Q: How does a small protein grip a surface where greasy side chains lie among charged ones, and where any polar group it buries needs a new partner? That is the problem posed by this MarR family transcriptional regulator from Pelagibacterium.

The target is: MQRYVSEGYLANWAARLFFQAMDRAIRPQGLTPAYVPVLLTISDQGEVTQSELATAIAIEQPTMAGTLARMERDGLVERRTHARDRRKSLIRLTAQGREKIKVVRAAVSAINAQAVDGFSEEERKVYRALMRRIIDNLGGVSADDQD

The starting design, an 88-residue minibinder, is: GKSWKDVTDDELRKFFDENMGDVKRYFDEDDKEFDKVFKKFKKAFKEFKKEHPKSKLPAEEFLEFALADFVKKHFGPGALFLLPFYFF

Computed backbone of the complex, before any changes:
Amino acid sequence: MQRYVSEGYLANWAARLFFQAMDRAIRPQGLTPAYVPVLLTISDQGEVTQSELATAIAIEQPTMAGTLARMERDGLVERRTHARDRRKSLIRLTAQGREKIKVVRAAVSAINAQAVDGFSEEERKVYRALMRRIIDNLGGVSADDQD
Amino acid sequence: GKSWKDVTDDELRKFFDENMGDVKRYFDEDDKEFDKVFKKFKKAFKEFKKEHPKSKLPAEEFLEFALADFVKKHFGPGALFLLPFYFF
Repeated sequence: MQRYVSEGYLANWAARLFFQAMDRAIRPQGLTPAYVPVLLTISDQGEVTQSELATAIAIEQPTMAGTLARMERDGLVERRTHARDRRKSLIRLTAQGREKIKVVRAAVSAINAQAVDGFSEEERKVYRALMRRIIDNLGGVSADDQD
Repeated sequence: GKSWKDVTDDELRKFFDENMGDVKRYFDEDDKEFDKVFKKFKKAFKEFKKEHPKSKLPAEEFLEFALADFVKKHFGPGALFLLPFYFF
């Protein structure tokens, strides 16, 4: 059986380990891992709707609504009515949300440094390039492509 | 091995608890809310059995497919990596 040598198996395993490391780093700071992609998406893209967040993160609408409600209760995000369509709310960061992004980015930096310890700079560049090609082949959109 | 048709509610709960820990931490730390998620999975499992009445899979593989299908439909495909048995 060769499952743990396949590209998909290794990618999923690494993703779980990255998640577990992030969870350990941010939970003492009052953050849950589900907040991370929301904070980063809003930080990178500005104000977005719940539907745009759910699509970007690949999470179902009721689940995204629950995460956003908790983030709103925790003072990290706020809603405002869309100027052109009152059925839509725009999600934006509060001042506290912007401060917590600093915690998240520091954790990301530390975890990435640990994960690629011993890699050359060229190996890091190749790894990222190959992962982007996999994402493209499977129909994904990266944040870098949207810059 | 055991047929998926003979899986009891207690066995289903045990399987759920063994595999949903990372999902719980990622989305929902509240035990009360996660009991509600299990109840939805139990209902979804009943429907999954109806959708695959002729499946020949052993019980454990059948449960893995059922739980993955549930996680995808309930949380979204972006949550599938949180299942320890999920891979390509």

A: The site is mostly helical, with the target's F19, P33 and A34 offering nonpolar surface and its R16, D23, R27 and R70 carrying charge. All structures and outcomes here, whether gains, losses or ties, are computed rather than measured. Each round mutates the binder and is compared with the reference, the best design so far.

Q: What do Y26I and F75N do to the starting design?

A: They are predicted to be very harmful. Y26 lies against the target's F19, P33 and A34, while F75 forms a backbone hydrogen bond with the target's E60. With both aromatic rings gone, no reliable bound arrangement emerges, and either loss could be responsible.

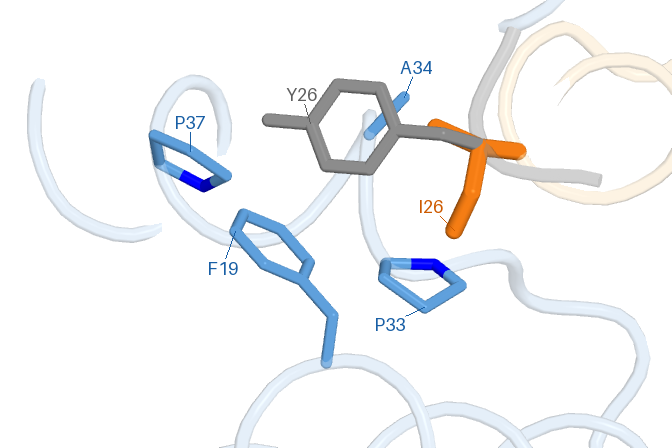
Y26I beside the target's F19, P33, A34 and P37, with the old side chain gray, the new one orange and target residues blue. In every panel, a dashed line is a polar contact in that particular model; only those that persist from model to model count as bonds in the text.

Q: And R25Y with G76A?

A: This pair is predicted to be severely harmful. R25, in the binder's first helix, forms a salt bridge with the target's D23 that tyrosine cannot make. G76 sits in a loop skimming the target's A58 to E60, where a methyl group might strain the backbone. The mutant's placement is too uncertain to test either idea.

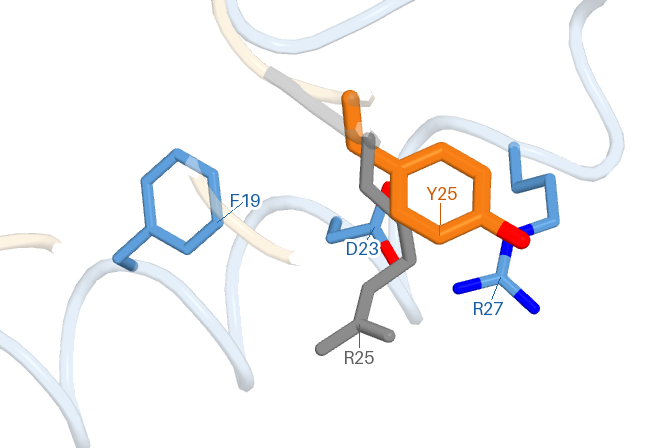
R25Y with the target's F19, D23 and R27.

Q: What about Y26H and P77M?

A: The predicted effect is very harmful, with no convincing docked structure. Histidine offers a smaller, more polar ring to the nonpolar patch under Y26. Methionine replaces a compact proline resting on the target's A58 with a long, flexible chain.

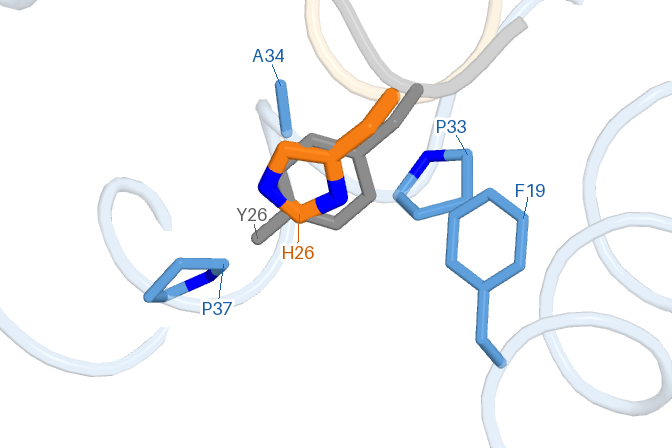
Y26H with the target's F19, P33, A34 and P37.

Q: How do L82F and F87L fare?

A: They are predicted to be highly harmful. L82, in the binder's fourth helix, leans on the target's F19, and F87 in the tail meets the target's Y9. A bulkier residue at 82 may not fit, but the model cannot settle on a complex.

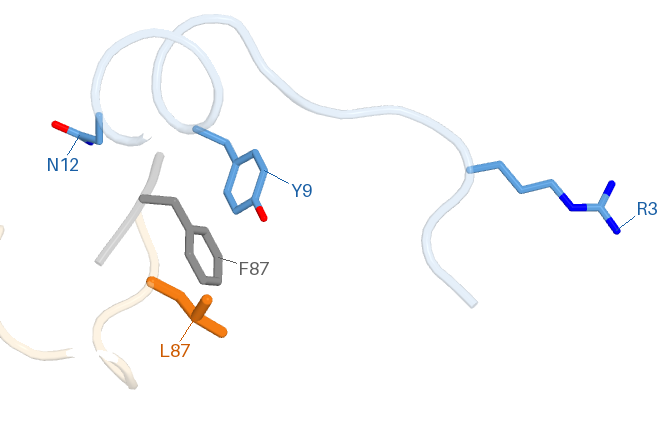
F87L with the target's R3, Y9 and N12.

Q: Suppose F87L comes with E29A instead?

A: That is predicted to be harmful, though less so. L87 still touches the target's Y9 and adds R3, while binder position 29 has no lasting contact before or after. The binder's L83 loses a backbone hydrogen bond to the target's R16. The milder loss suggests that L82F contributed to the previous round's damage.

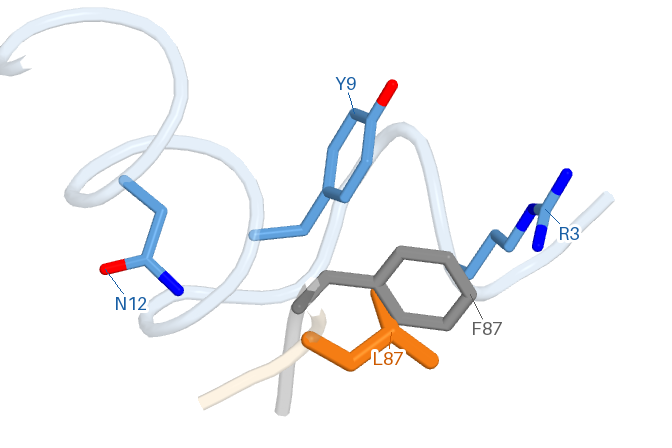
F87L near the target's R3, Y9 and N12.

Q: What happens with G1S and P84K?

A: They are predicted to be helpful, and both enter the reference. P84 only grazes the target's R16, whereas K84 packs against it despite their like charges, perhaps using its hydrocarbon stem. Binder position 1 stays out of contact, though a share of the credit cannot be excluded. L83's bond to R16 disappears here too, so it seems dispensable.

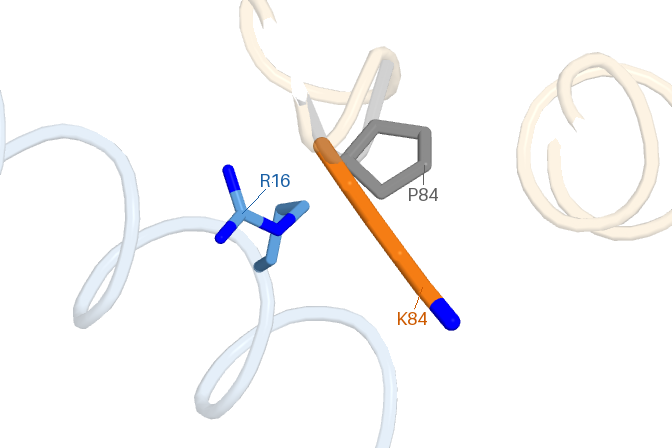
P84K with the target's R16.

Q: What of D22Y and K73H?

A: The pair is predicted to be harmless, with no gain, so the reference stays. D22 touches the target's F19 and hydrogen-bonds to Q20; tyrosine trades that bond for packing across R16, F19 and Q20. The binder's K84 loses its contact with R16 while its F81 gains a backbone bond there, so the changes may cancel. Binder position 73 merely brushes the target's E60 either way.

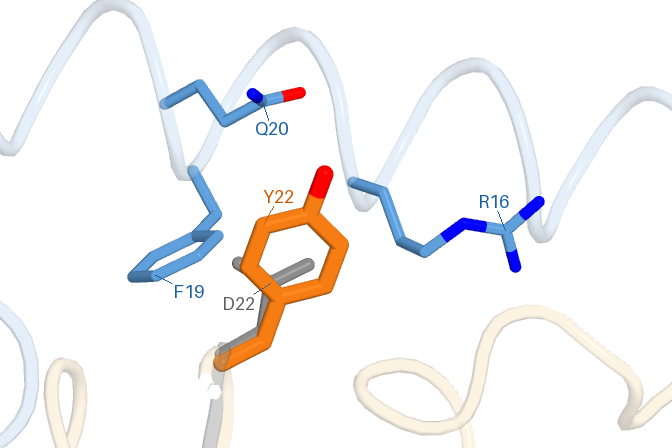
D22Y with the target's R16, F19 and Q20.

Q: And the conservative pair R25K and F75Y?

A: These are predicted to be harmful. Lysine keeps the charge and the backbone bond to the target's R27, but touches D23 without arginine's salt bridge. Y75 keeps its backbone bond to the target's E60 but loses the packing F75 now has on T63. Either loss could matter.

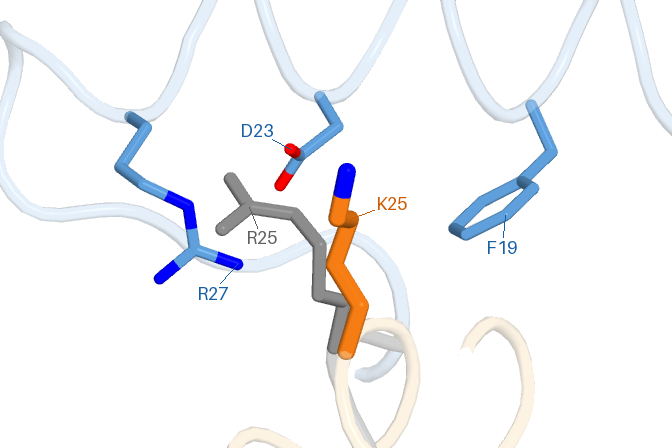
R25K with the target's F19, D23 and R27.

Q: What if F75Y accompanies F27Y?

A: Again the prediction is harmful. F27 nestles against the target's A34, I59 and T63; Y27 loses I59 and gains a backbone bond to R70. Position 75 again lets go of T63, and the binder's P77 leaves the target's A58. New polar contacts with the target's T32 and R70 apparently fail to compensate. F75Y is a suspect in both rounds, but is never tested alone.

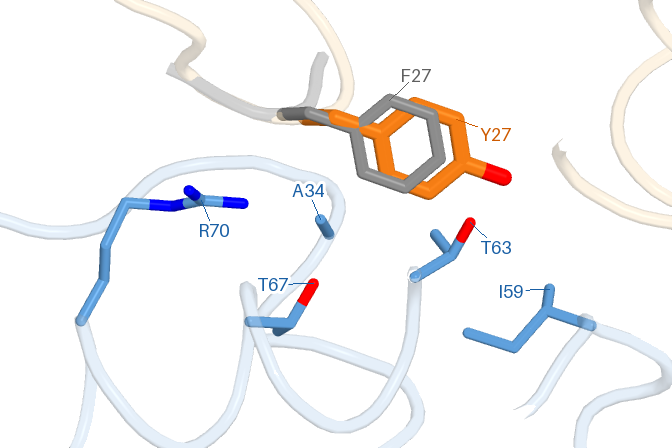
F27Y with the target's A34, I59, T63, T67 and R70.

Q: How about V37I and P77A?

A: Together they are predicted to be helpful, and they join the reference. At the start of the binder's fourth helix, P77 rests on the target's A58, whereas A77 forms a backbone hydrogen bond with it. Alanine has the amide hydrogen that proline lacks, a plausible source of the gain. I37, in the second helix, has no steady target contact, like the valine before it, but could affect the fold.

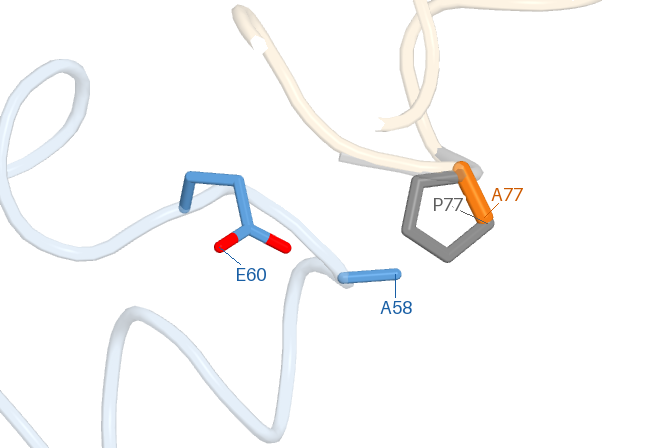
P77A with the target's A58 and E60.

Q: What do E29Y and F88H bring?

A: They are predicted to be helpful and are carried forward, though the contacts do not explain why. E29, which by now has a salt bridge to the target's R70, becomes a tyrosine that only grazes T63 and R70. Binder position 88 loses its faint touch on the target's N12. The binder's F87 shifts from the target's R3 to G8, and backbone bonds from its F27 and Y86 disappear.

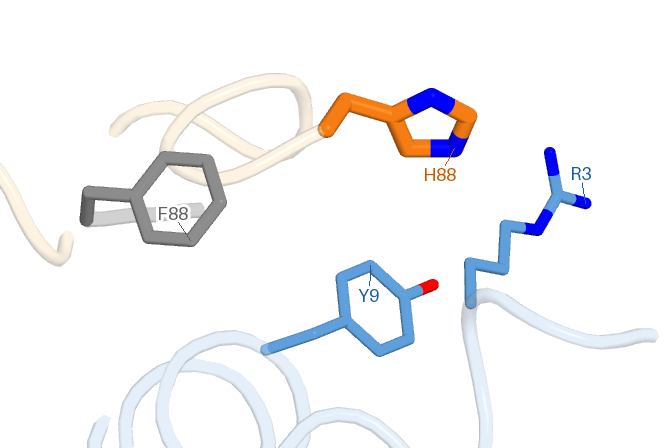
F88H with the target's R3 and Y9, the old binder laid onto the new pose.

Q: And D28Q with L82Q?

A: Their predicted effect is very harmful, leaving no dependable complex. D28, in a binder loop, forms a salt bridge with the target's R27, touches T32 and makes a backbone bond to R70. Glutamine removes the charge there, and at 82 it sets a polar amide where leucine covers the target's F19. Both could be costly.

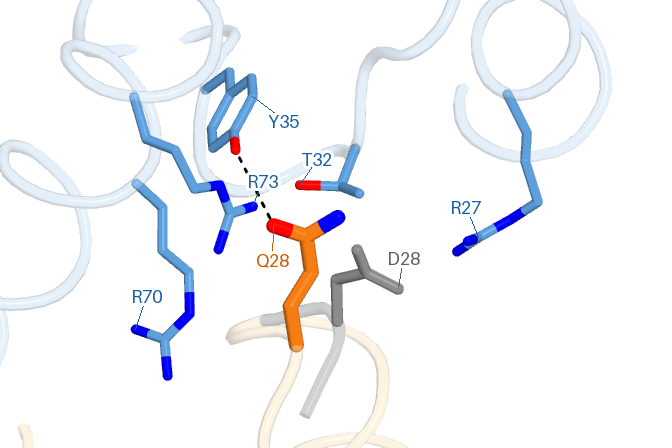
D28Q with the target's R27, T32, Y35, R70 and R73.

Q: What about Y29T and K72A?

A: They are predicted to be strongly harmful, more than the contacts account for. T29 loses tyrosine's light touch on the target's T63 and R70, and binder position 72 skims the target's E60 as before. The binder's F75 slips off T63, while its F27 regains a backbone bond to R70. An indirect effect on the binder's shape is possible.

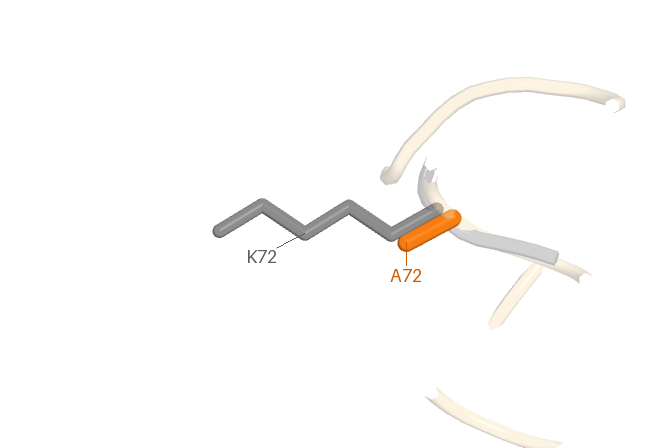
K72A, with no target residue close enough to be drawn.

Q: How does D22Y do alongside D9E?

A: This combination is predicted to be harmless, and the reference is unchanged. Y22 extends aspartate's contact with the target's F19 to R16 and Q20, without evident benefit. Binder position 9 stays out of the interface.

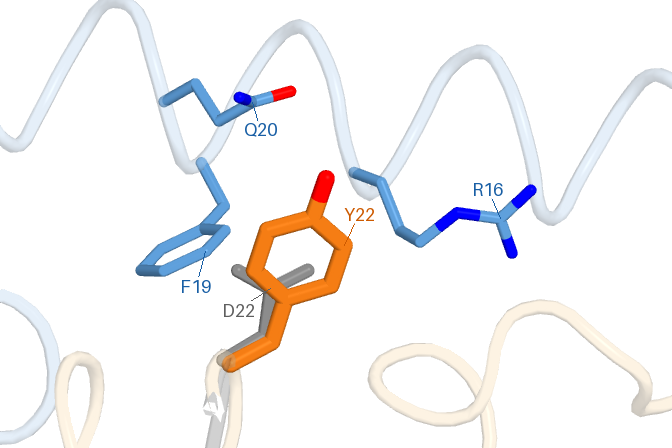
D22Y against the target's R16, F19 and Q20.

Q: And alongside E11D?

A: The prediction is again neutral, so neither is kept. Binder position 11 has no lasting target contact, and Y22 covers the same residues. Position 22 appears tolerant, and wider contact there does not by itself improve the design.

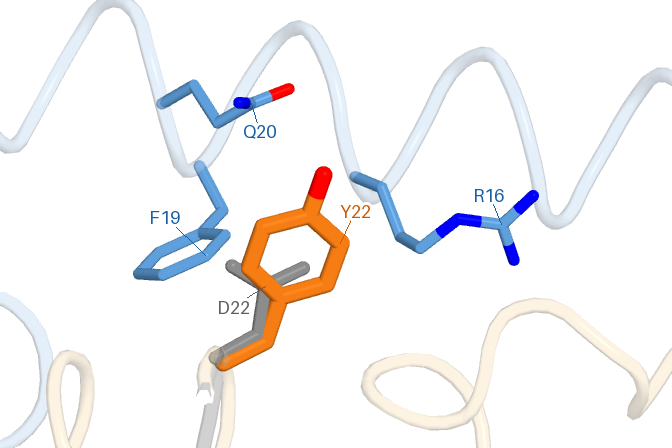
D22Y near the target's R16, F19 and Q20.

Q: What follows from R25P and F75M?

A: They are predicted to be very harmful. Proline abandons arginine's contacts with the target's D23 and R27, only brushes P33, and may distort the binder's helix. The binder's D28 also loses its salt bridge to R27. M75 keeps the backbone bond to the target's E60 but, like tyrosine, misses T63.

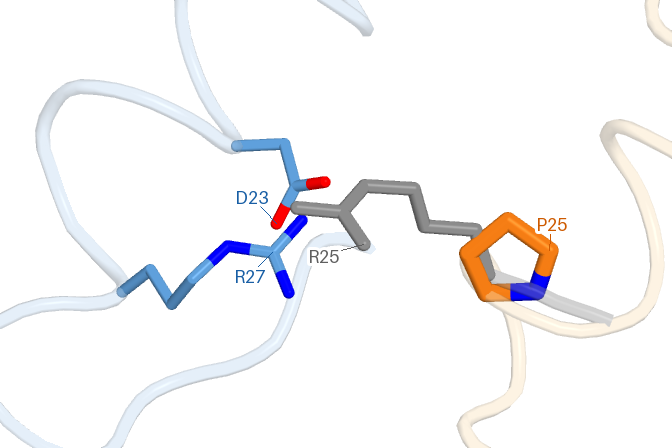
R25P with the target's D23 and R27.

Q: What about Y26D and K72R?

A: That pair is predicted to be severely harmful, with no trustworthy placement on the target. Aspartate puts a charge where the ring covers the target's F19, P33 and A34. This seems a likelier cause than exchanging one positive residue for another at 72, which hardly reaches the target's E60.

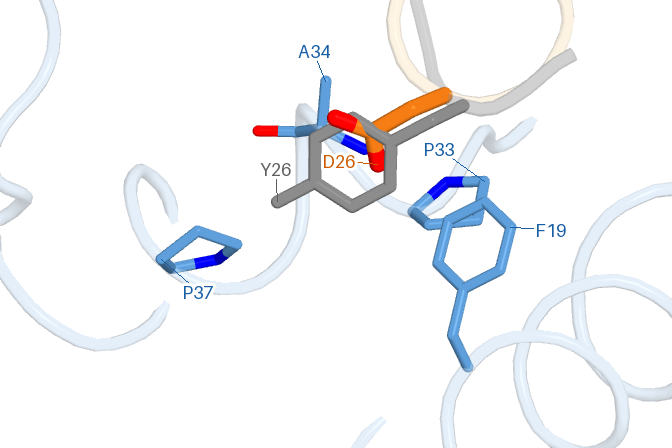
Y26D with the target's F19, P33, A34 and P37.

Q: And Y26S with F27Y?

A: These are predicted to be very harmful. S26 still touches the target's F19 and hydrogen-bonds with T32 and A34, but loses the packing on P33 and A34. Y27 retains its contacts with the target's A34 and T63 and adds a backbone bond to R70. Elsewhere, packing loosens at the target's D23 and R16. Hydrogen bonds seem a poor substitute for the ring at 26, although F27Y may share the blame.

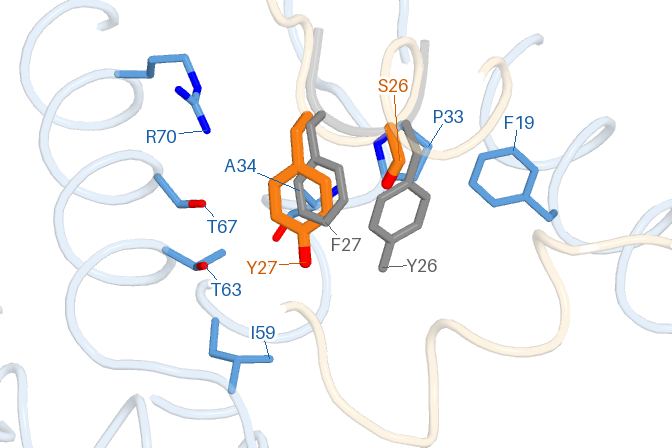
Y26S and F27Y with the target's F19, P33, A34, I59, T63, T67 and R70.

Q: Which design comes out best overall?

A: The one carrying G1S, E29Y, V37I, P77A, P84K and F88H. It is predicted to be far better than the start, with a confidently modelled interface.

Its sequence is: SKSWKDVTDDELRKFFDENMGDVKRYFDYDDKEFDKIFKKFKKAFKEFKKEHPKSKLPAEEFLEFALADFVKKHFGAGALFLLKFYFH

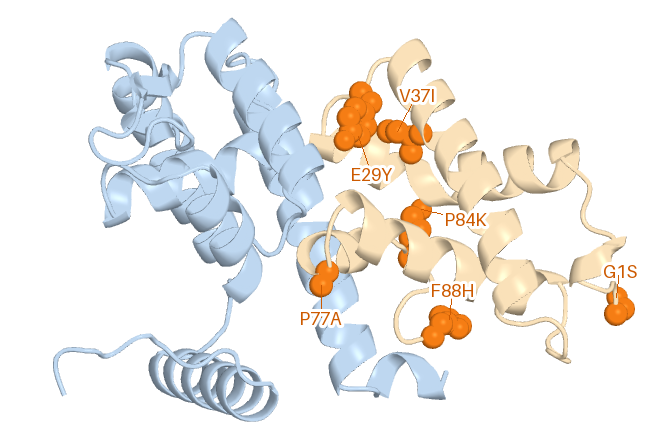
The whole final complex, with the target pale blue, the binder pale orange and side chains that differ from the start as orange spheres.

Q: What does this target want from a binder?

A: The predictions favor nonpolar cover around the target's F19, P33 and A34, supplied by the binder's Y26, F27, F81 and L82. Every pair that replaces Y26 or L82 fares much worse. Beside that patch, they favor the binder's R25 pairing with the target's D23, and its D28 with the target's R27.

Along the target's A58 to T63, they favor backbone hydrogen bonds from the binder's H74, F75, A77 and G78, with phenylalanine at 75 for packing and a small residue with a free amide hydrogen at 77. In the binder's tail, K84 lies against the target's R16 and F87 against G8 and Y9. Binder position 22 accepts aspartate or tyrosine.

The predictions argue against shrinking or charging the side chain at 26, making 82 polar or bulkier, adding hydroxyls at 27 and 75, or breaking the salt bridges at 25 and 28. Because the mutations come in pairs, each single-residue preference remains an inference.